The target is an antibiotic biosynthesis monooxygenase from the Terrabacteria group, possibly one domain of it: MGYVLAVEWTAKAGQGDRIAEIQREFAPLARQEPGCRKFFVSRSGDDPDVFFLYEEYDDEAAFDAHLETPHFDRLIRGAALDLLAGSQKAIYEPLD

The starting binder is an antibody Fv, numbered sequentially along each chain: VH: QVQLQQSDAELVKPGASVKISCKASGYSLTDLFMHWAKQKPEQGLEWIGYIKLFNGNTKYNEKFKGKATLTADKSSSTAYMQLNSLTSEDSAVYFCKRQAFGHWGQGTTLTVSS VL: DIQMTQSPASLSVSVGETVTITCRASENIKGYLAWYQQKQGKSPQLLVYAASLLADGVPSRFSGSGSGTQYSLKINSLQSEDFGSYYCQHSNGGLITFGGGTRLEIK

The predicted pose of the binder on its target:
């Protein structure tokens, strides 16, 4: 059973370039986690401060392990979150 | 920067209880797991359990159920571990640690002596 | 419960040598393994996580490898500051298990 997150990030006005820089470092590290199947970050073509993240893990325990990594602490908690105006996420189950 | 500050060393008598604190500082602590571990010189490291700082959910190593009680005060970003019915086997250094793969507190030495 | 068997228990080596410490899990842990260094009287410090990812600020002479039930920490060109104790740690879903430790002593 997989564990999917669809996440939309809205950066504070003008902070999109910083978010993009952070995610360019973070996403490759996330993909190296044992239980991470997919981790993709895309920037909106309509608003440079808006990002879409598709994340897929083996299960919820693998997502919990993702939250416990040093790179999550350093890059997300220690950097990216302070640059966000908003975040929305929804949990999905993969059909295939 | 994230820092973990643990309470001072304790010298206590058998049968007593002690409460060790671990204050986290730094950025957002949402979804934070605070783990606790015990270290005796000849026995290495043992995991005690965790508490999620934001919602208070806990999980314990079976060996420490009934011995340790984990609580948290999210308004002060402080996790607590209470150890009950102390014996000399409880003499050790106790660490808090931020996340399964994160930073450790400085340790709190507990000495149980008659 | 997952058990972690770490070897050797102790090792005497000279500066400049290459050292390998191993950790064996009682079942497949899928790379959910970390390595810590602990100096006398100090807290453990993270070296490697997710089997092979080097923690921030750790010298490149340290490396981790392995999969399934077998994992290793390698220290190339040992430095005098590398002596101390080393522990492997497994963590899956919040649970943590430590290996028994390896004391690395400078000959």
């Amino acid at each position: 059973m997989g564990y999917v997150l669809a996440v939309e990030w809205t950066a504070k006005a003008g902070q999109g370039d910083r978010i993009a820089e952070i995610q360019r470092e973070f996403a490759p590290l996330a993909r190296q986690e044992p239980g991470c199947r997919k981790f993709f970050v895309s920037r909106s073509g309509d608003d440079p401060d808006v990002f879409f993240l598709y994340e897929e893990y083996d299960d919820e325990a693998a997502f919990d392990a993702h939250l416990e990594t040093p790179h999550f602490d350093r890059l997300i908690r220690g950097a990216a979150l302070d640059l966000l105006a908003g975040s929305q996420k929804a949990i999905y189950e993969p059909l295939d | 920067q994230v820092q973990l500050q643990q309470s001072d060393a304790e010298l206590v008598k058998p049968g007593a209880s002690v409460k060790i604190s671990c204050k986290a500082s730094g950025y957002s602590l949402t979804d934070l797991f605070m783990h606790w571990a015990k270290q005796k010189p000849e026995q290495g490291l043992e995991w005690i359990g965790y508490i999620k700082l934001f919602n208070g959910n806990t999980k314990y190593n079976e060996k420490f159920k009934g011995k340790a009680t984990l609580t948290a005060d999210k308004s002060s970003s402080t996790a607590y571990m209470q150890l009950n019915s102390l014996t000399s086997e409880d003499s050790a250094v106790y660490f808090c640690k931020r996340q399964a793969f994160g930073h450790w507190g400085q340790g709190t030495t507990l000495t149980v002596s008659s | 419960d997952i058990q972690m068997t770490q070897s050797p228990a102790s090792l005497s080596v000279s500066v400049g040598e290459t050292v390998t410490i191993t950790c064996r899990a009682s079942e497949n842990i899928k790379g959910y393994l970390a390595w810590y260094q602990q100096k006398q009287g100090k807290s453990p410090q993270l070296l490697v996580y997710a089997a092979s990812l080097l923690a921030d600020g750790v010298p490149s002479r340290f490396s981790g490898s392995g999969s399934g039930t077998q994992y290793s920490l390698k220290i190339n060109s040992l430095q005098s500051e590398d002596f101390g104790s080393y522990y492997c740690q497994h963590s899956n879903g919040g649970l943590i298990t430590f290996g028994g430790g390896t004391r690395l002593e400078i000959k």

The site is largely helical. The heavy chain faces target D64, L67, E68, D73, R77 and G78, while the light chain meets target Q32, A65, H71, R74 and the loop residues P34 and G35. Both chains touch target P70. Every structure and effect on binding described here comes from computation, not experiment.

The first mutant changes light-chain Y to R at position 32, in CDR-L1. The tyrosine rests against target P34 and A65 and hydrogen-bonds to the G35 backbone. Predicted binding is diminished. The arginine only grazes target P34, D59 and A62, suggesting that a flexible, charged side chain fits this surface less well than a ring.

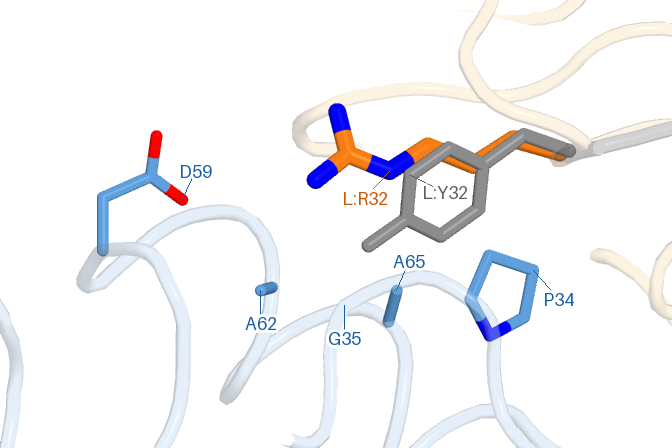
Light-chain Y to R at position 32 near target P34, G35 and A65, with the old side chain gray, the new one orange and the target blue. These views use one predicted model apiece and draw its polar contacts as dashes; the text counts only contacts that most of the models share.

The next mutant pairs heavy-chain F to G at position 101 with light-chain Y to I at position 49. The CDR-H3 phenylalanine lies against target E68 and P70; the framework tyrosine contacts P70 and H71, hydrogen-bonding to the latter. This binder is predicted to fall far short of the starting design. No reliable pose emerges. Removing both rings around P70 is a plausible cause, though their shares cannot be separated.

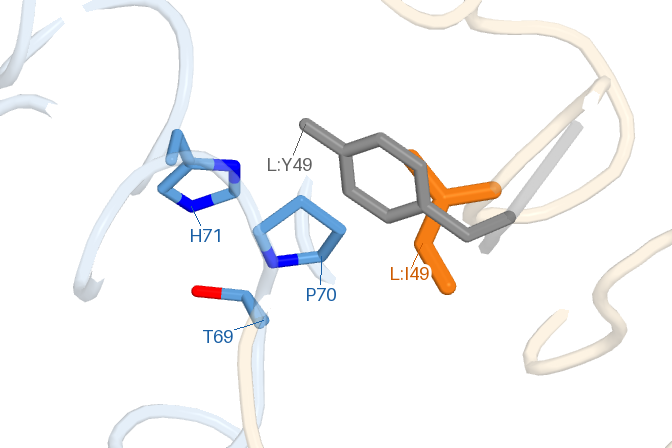
Light-chain Y to I at position 49, overlaid on the earlier pose beside target P70 and H71.

Heavy-chain F to Y at position 101 comes with light-chain N to Y at position 92. The phenylalanine touches target E68 and P70, and the CDR-L3 asparagine just brushes A61. The prediction is strongly favorable, and both changes are carried forward. Heavy-chain Y101 keeps the P70 contact, while light-chain Y92 makes no lasting one. Elsewhere, heavy-chain K52 gains a salt bridge to target D64, and heavy-chain R98 loses packing against D73. These contacts do not readily explain so large a gain, and neither change can be credited alone.

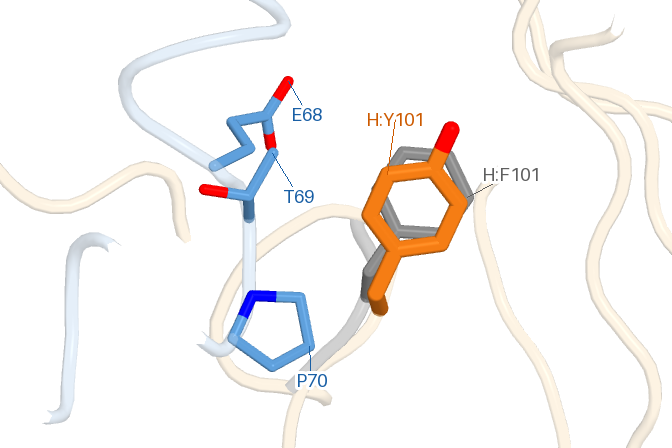
Heavy-chain F to Y at position 101, with target E68, T69 and P70.

Another mutant combines heavy-chain K to R at position 52, the CDR-H2 partner of target D64, with light-chain Y to E at position 32, beside target P34, G35 and A65. What the pair does, in the model, is reduce binding sharply. The arginine keeps the salt bridge, but the glutamate touches only P34, and heavy-chain Q99 loses its hydrogen bond to the target L67 backbone. The missing ring is the likelier cause.

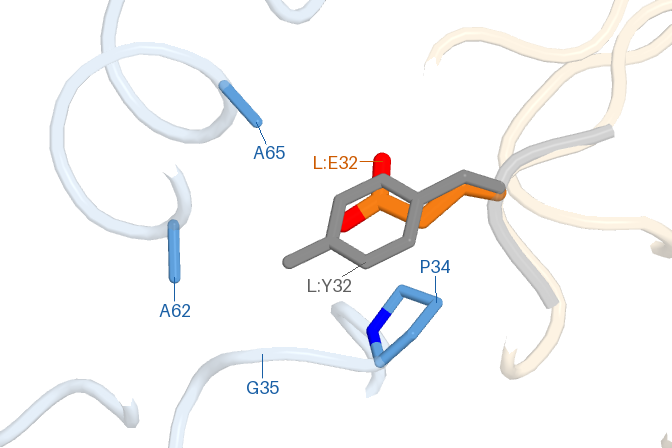
Light-chain Y to E at position 32, with target P34, G35 and A65.

Next come heavy-chain Y to F at position 27, where the CDR-H1 ring meets target D73, R77 and G78, and light-chain Y to F at position 32, over target P34 and A65. The predicted call is little effect, and neither is kept. Heavy-chain F27 retains only G78. Light-chain F32 lies against P34, G35 and A65 without the hydrogen bond, so the ring probably matters more than its hydroxyl.

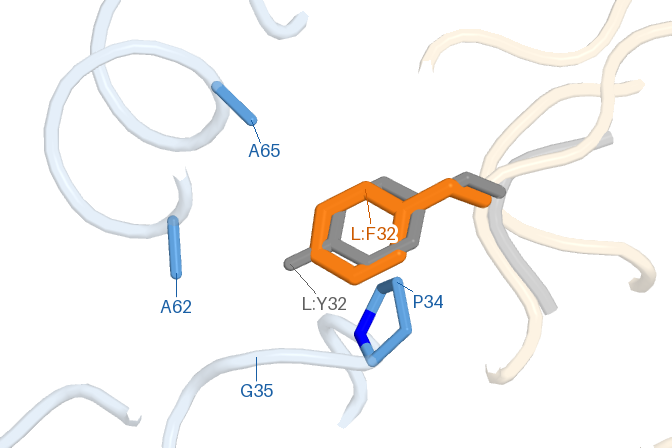
Light-chain Y to F at position 32, with target P34, G35 and A65.

Light-chain L to Q at position 53 replaces a CDR-L2 leucine that leans on target Q32. Binding drops, according to the model. The glutamine skims target L29, Q32, E33 and H71, apparently trading a snug nonpolar contact for loose ones.

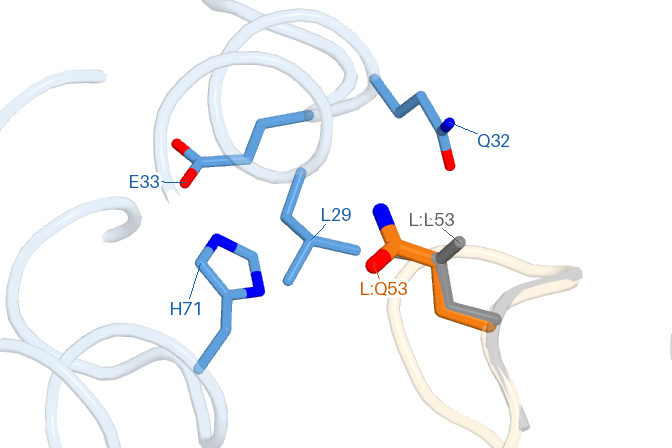
Light-chain L to Q at position 53, with target L29, Q32, E33 and H71.

Heavy-chain S to Y at position 28 enlarges a CDR-H1 residue that scarcely reaches target R77 and L81. Predicted binding is preserved, and the serine stays. The tyrosine settles against both residues, but heavy-chain Q99 loses its bond to target L67, possibly offsetting any benefit.

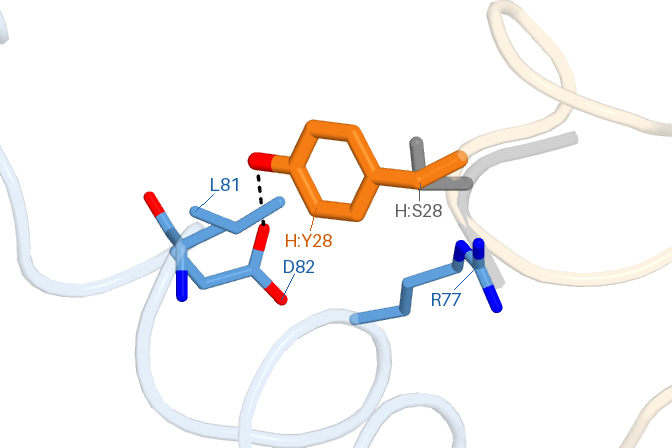
Heavy-chain S to Y at position 28, with target R77, L81 and D82.

Heavy-chain Y to D at position 27, over target D73, R77 and G78, is joined by light-chain Y to F at position 49, beside target P70 and H71. This binder is predicted to underperform the best design so far. The aspartate holds no steady contact, and the phenylalanine keeps its packing but cannot hydrogen-bond to H71. Either loss could be responsible, and a new contact between heavy-chain F33 and target L67 does not compensate.

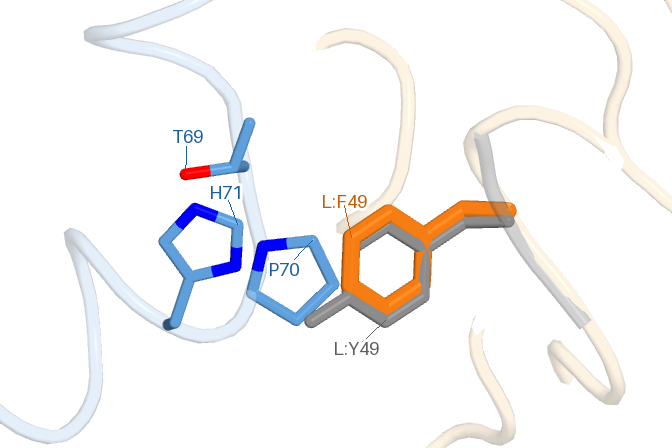
Light-chain Y to F at position 49, with target T69, P70 and H71.

Heavy-chain Q to N at position 99 shortens a CDR-H3 side chain that touches target E68 and hydrogen-bonds to the L67 backbone. The prediction is favorable, and the change is carried forward. The asparagine keeps E68 and gives up the hydrogen bond. Meanwhile, heavy-chain S28 gains packing against target R77, heavy-chain T30 a backbone hydrogen bond to R77, and heavy-chain D31 a contact with L67. The shorter side chain may let CDR-H1 sit closer.

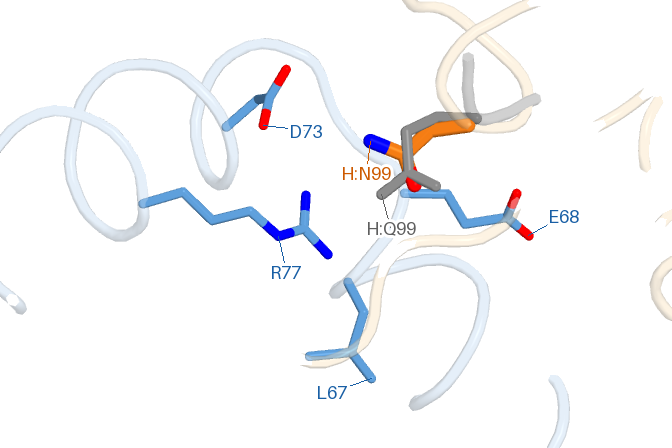
Heavy-chain Q to N at position 99, with target L67, E68, D73 and R77.

A further mutant makes two heavy-chain changes, F to K at position 33 and Y to R at position 101. The phenylalanine covers target D64, L67 and E68, and the tyrosine touches P70. Their modelled effect is to reduce binding. The lysine forms salt bridges with D64 and E68, the arginine still meets P70, heavy-chain D31 pairs with target R77, and light-chain Y92 reaches target D59 and A61. However, the CDR-H1 contacts just gained disappear. Exposed salt bridges compete with water and may not repay the loss of two rings.

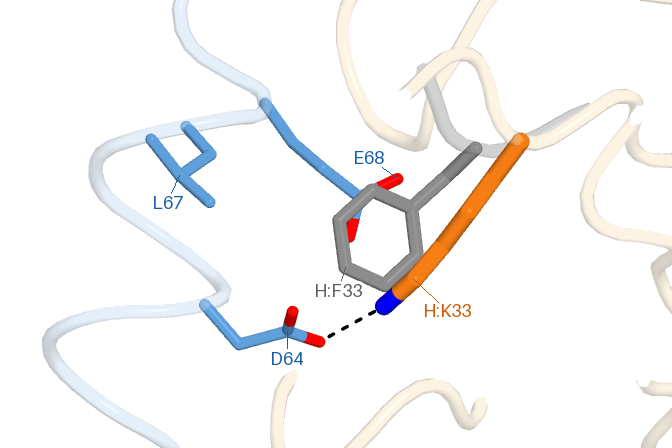
Heavy-chain F to K at position 33, with target D64, L67 and E68.

Heavy-chain Y to L at position 27 replaces a ring that now spans target D73, R74, R77 and G78. The predicted call is essentially no difference, and the tyrosine stays. Leucine touches only D73, so the wider contact seems to add little.

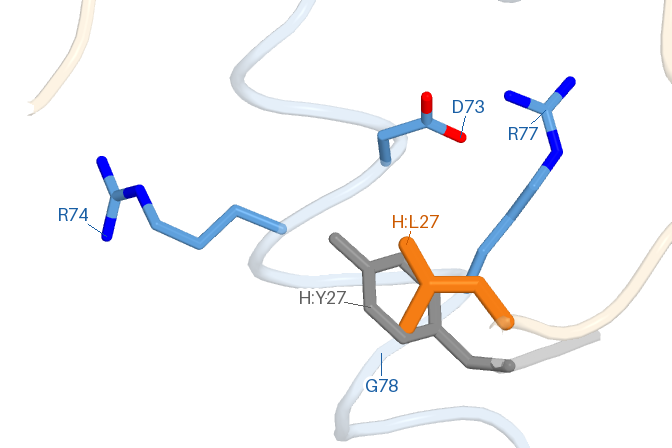
Heavy-chain Y to L at position 27, with target D73, R74, R77 and G78.

Heavy-chain Y to F at position 27 is then tried alone, on the same patch. Binding holds steady in the model, and the change is not kept. The phenylalanine retains target D73, R77 and G78, suggesting that the hydroxyl is dispensable.

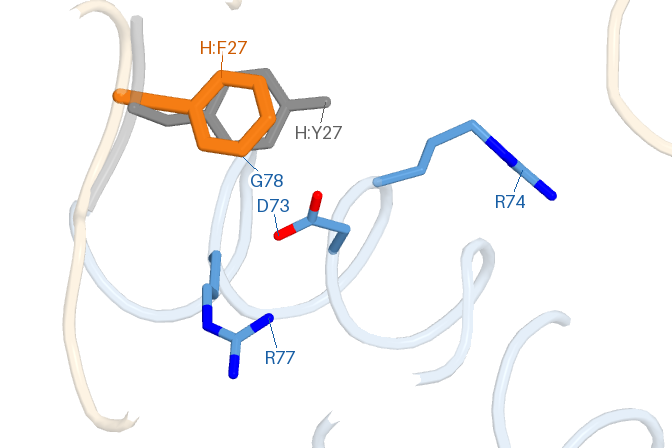
Heavy-chain Y to F at position 27, with target D73, R74, R77 and G78.

The next mutant has light-chain G to W at position 31 and Y to T at position 32. The glycine is only just within reach of target P34, while the tyrosine engages P34, G35 and A65. Predicted binding is greatly diminished. Tryptophan lies against P34 and G35, but threonine makes no lasting contact, and light-chain A50 loses P34. A neighboring ring apparently cannot stand in for the one at 32, and may itself disturb the fit.

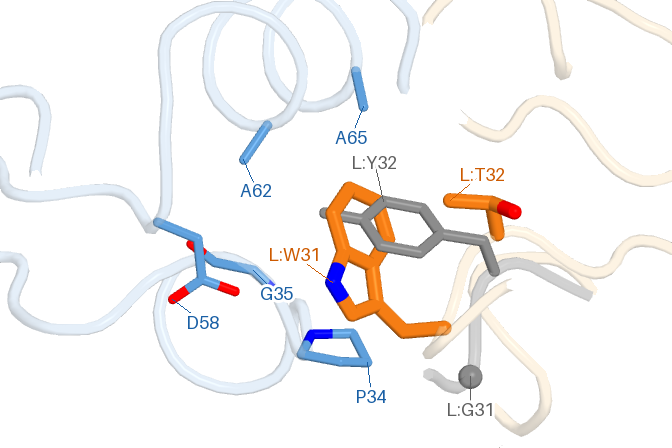
Light-chain G to W at position 31 and Y to T at position 32, with target P34, G35 and A65.

Heavy-chain T to V at position 30 accompanies heavy-chain D to G at position 31. Both original residues hydrogen-bond to target R77 through their backbones, and the aspartate also touches L67. This binder is predicted to roughly match the best design so far, which is retained. Valine adds a contact with target L81 and glycine gives up L67. Both hydrogen bonds survive, probably because they need no particular side chain.

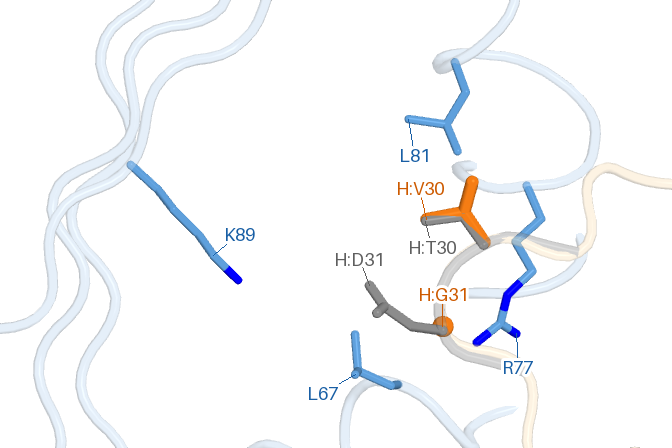
Heavy-chain T to V at position 30 and D to G at position 31, with target L67, R77 and L81.

Light-chain Y to R at position 32 returns in the current background, where the tyrosine still meets target P34, G35 and A65. The prediction is unfavorable. Arginine now rests against P34 and A62 but misses G35 and A65, again pointing to a preference for a ring.

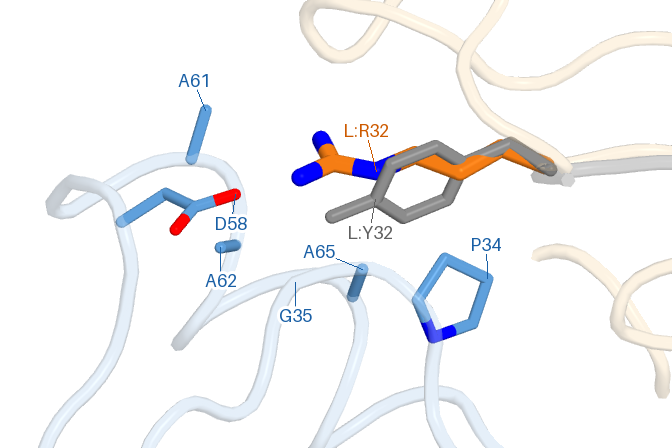
Light-chain Y to R at position 32, with target P34, G35, A62 and A65.

Heavy-chain T to D at position 30 alters a residue whose backbone bonds to target R77. The change leaves modelled binding about as it was and is not kept. The bond persists, and no salt bridge appears, consistent with a side chain that contributes little.

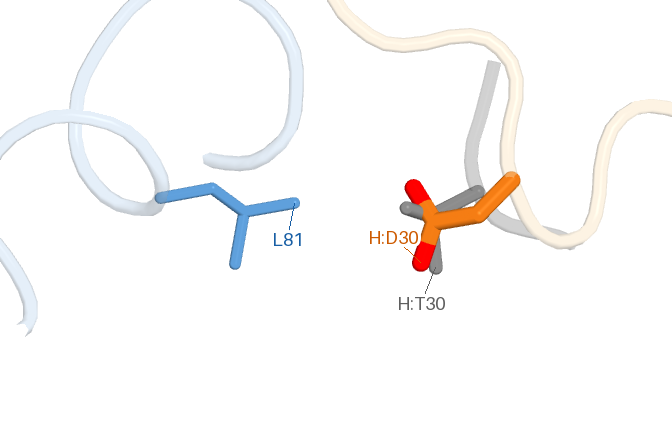
Heavy-chain T to D at position 30, with target L81.

The best design overall carries heavy-chain Q to N at position 99, heavy-chain F to Y at position 101 and light-chain N to Y at position 92. Its interface is confidently modelled, and it is predicted to bind far better than the start: VH: QVQLQQSDAELVKPGASVKISCKASGYSLTDLFMHWAKQKPEQGLEWIGYIKLFNGNTKYNEKFKGKATLTADKSSSTAYMQLNSLTSEDSAVYFCKRNAYGHWGQGTTLTVSS VL: DIQMTQSPASLSVSVGETVTITCRASENIKGYLAWYQQKQGKSPQLLVYAASLLADGVPSRFSGSGSGTQYSLKINSLQSEDFGSYYCQHSYGGLITFGGGTRLEIK

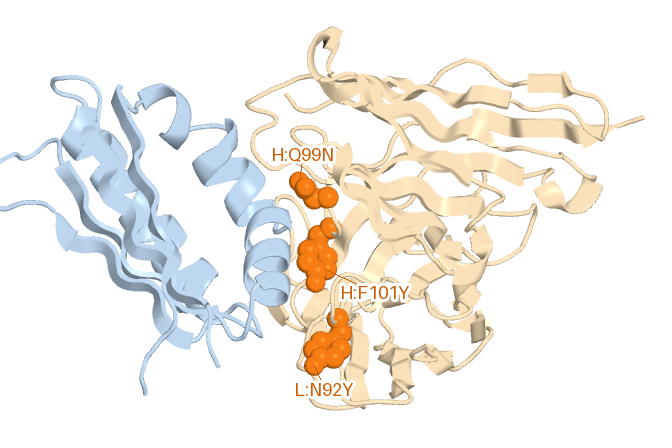
The final complex, with the target pale blue, the binder pale orange and the changed side chains as orange spheres.

For this target, the predictions favor aromatic rings at the main contacts: Y, or probably F, at light-chain 32 against target P34 and A65, and light-chain Y49 with heavy-chain Y101 around target P70. Heavy-chain Y101 and light-chain Y92 are supported only as a pair. Target E68 is held by heavy-chain F33, H35, A100 and N99, where the shorter amide is preferred. Leucine suits light-chain 53 better than glutamine. Heavy-chain R98 and light-chain D56 form salt bridges with target D73 and R74, though neither is varied.

CDR-H1 binds target R77 largely through its backbone, so heavy-chain 28, 30 and 31 appear tolerant, and heavy-chain 27 accepts Y, F or L. The predictions argue against exchanging interface rings for charged or small residues, even when new salt bridges result.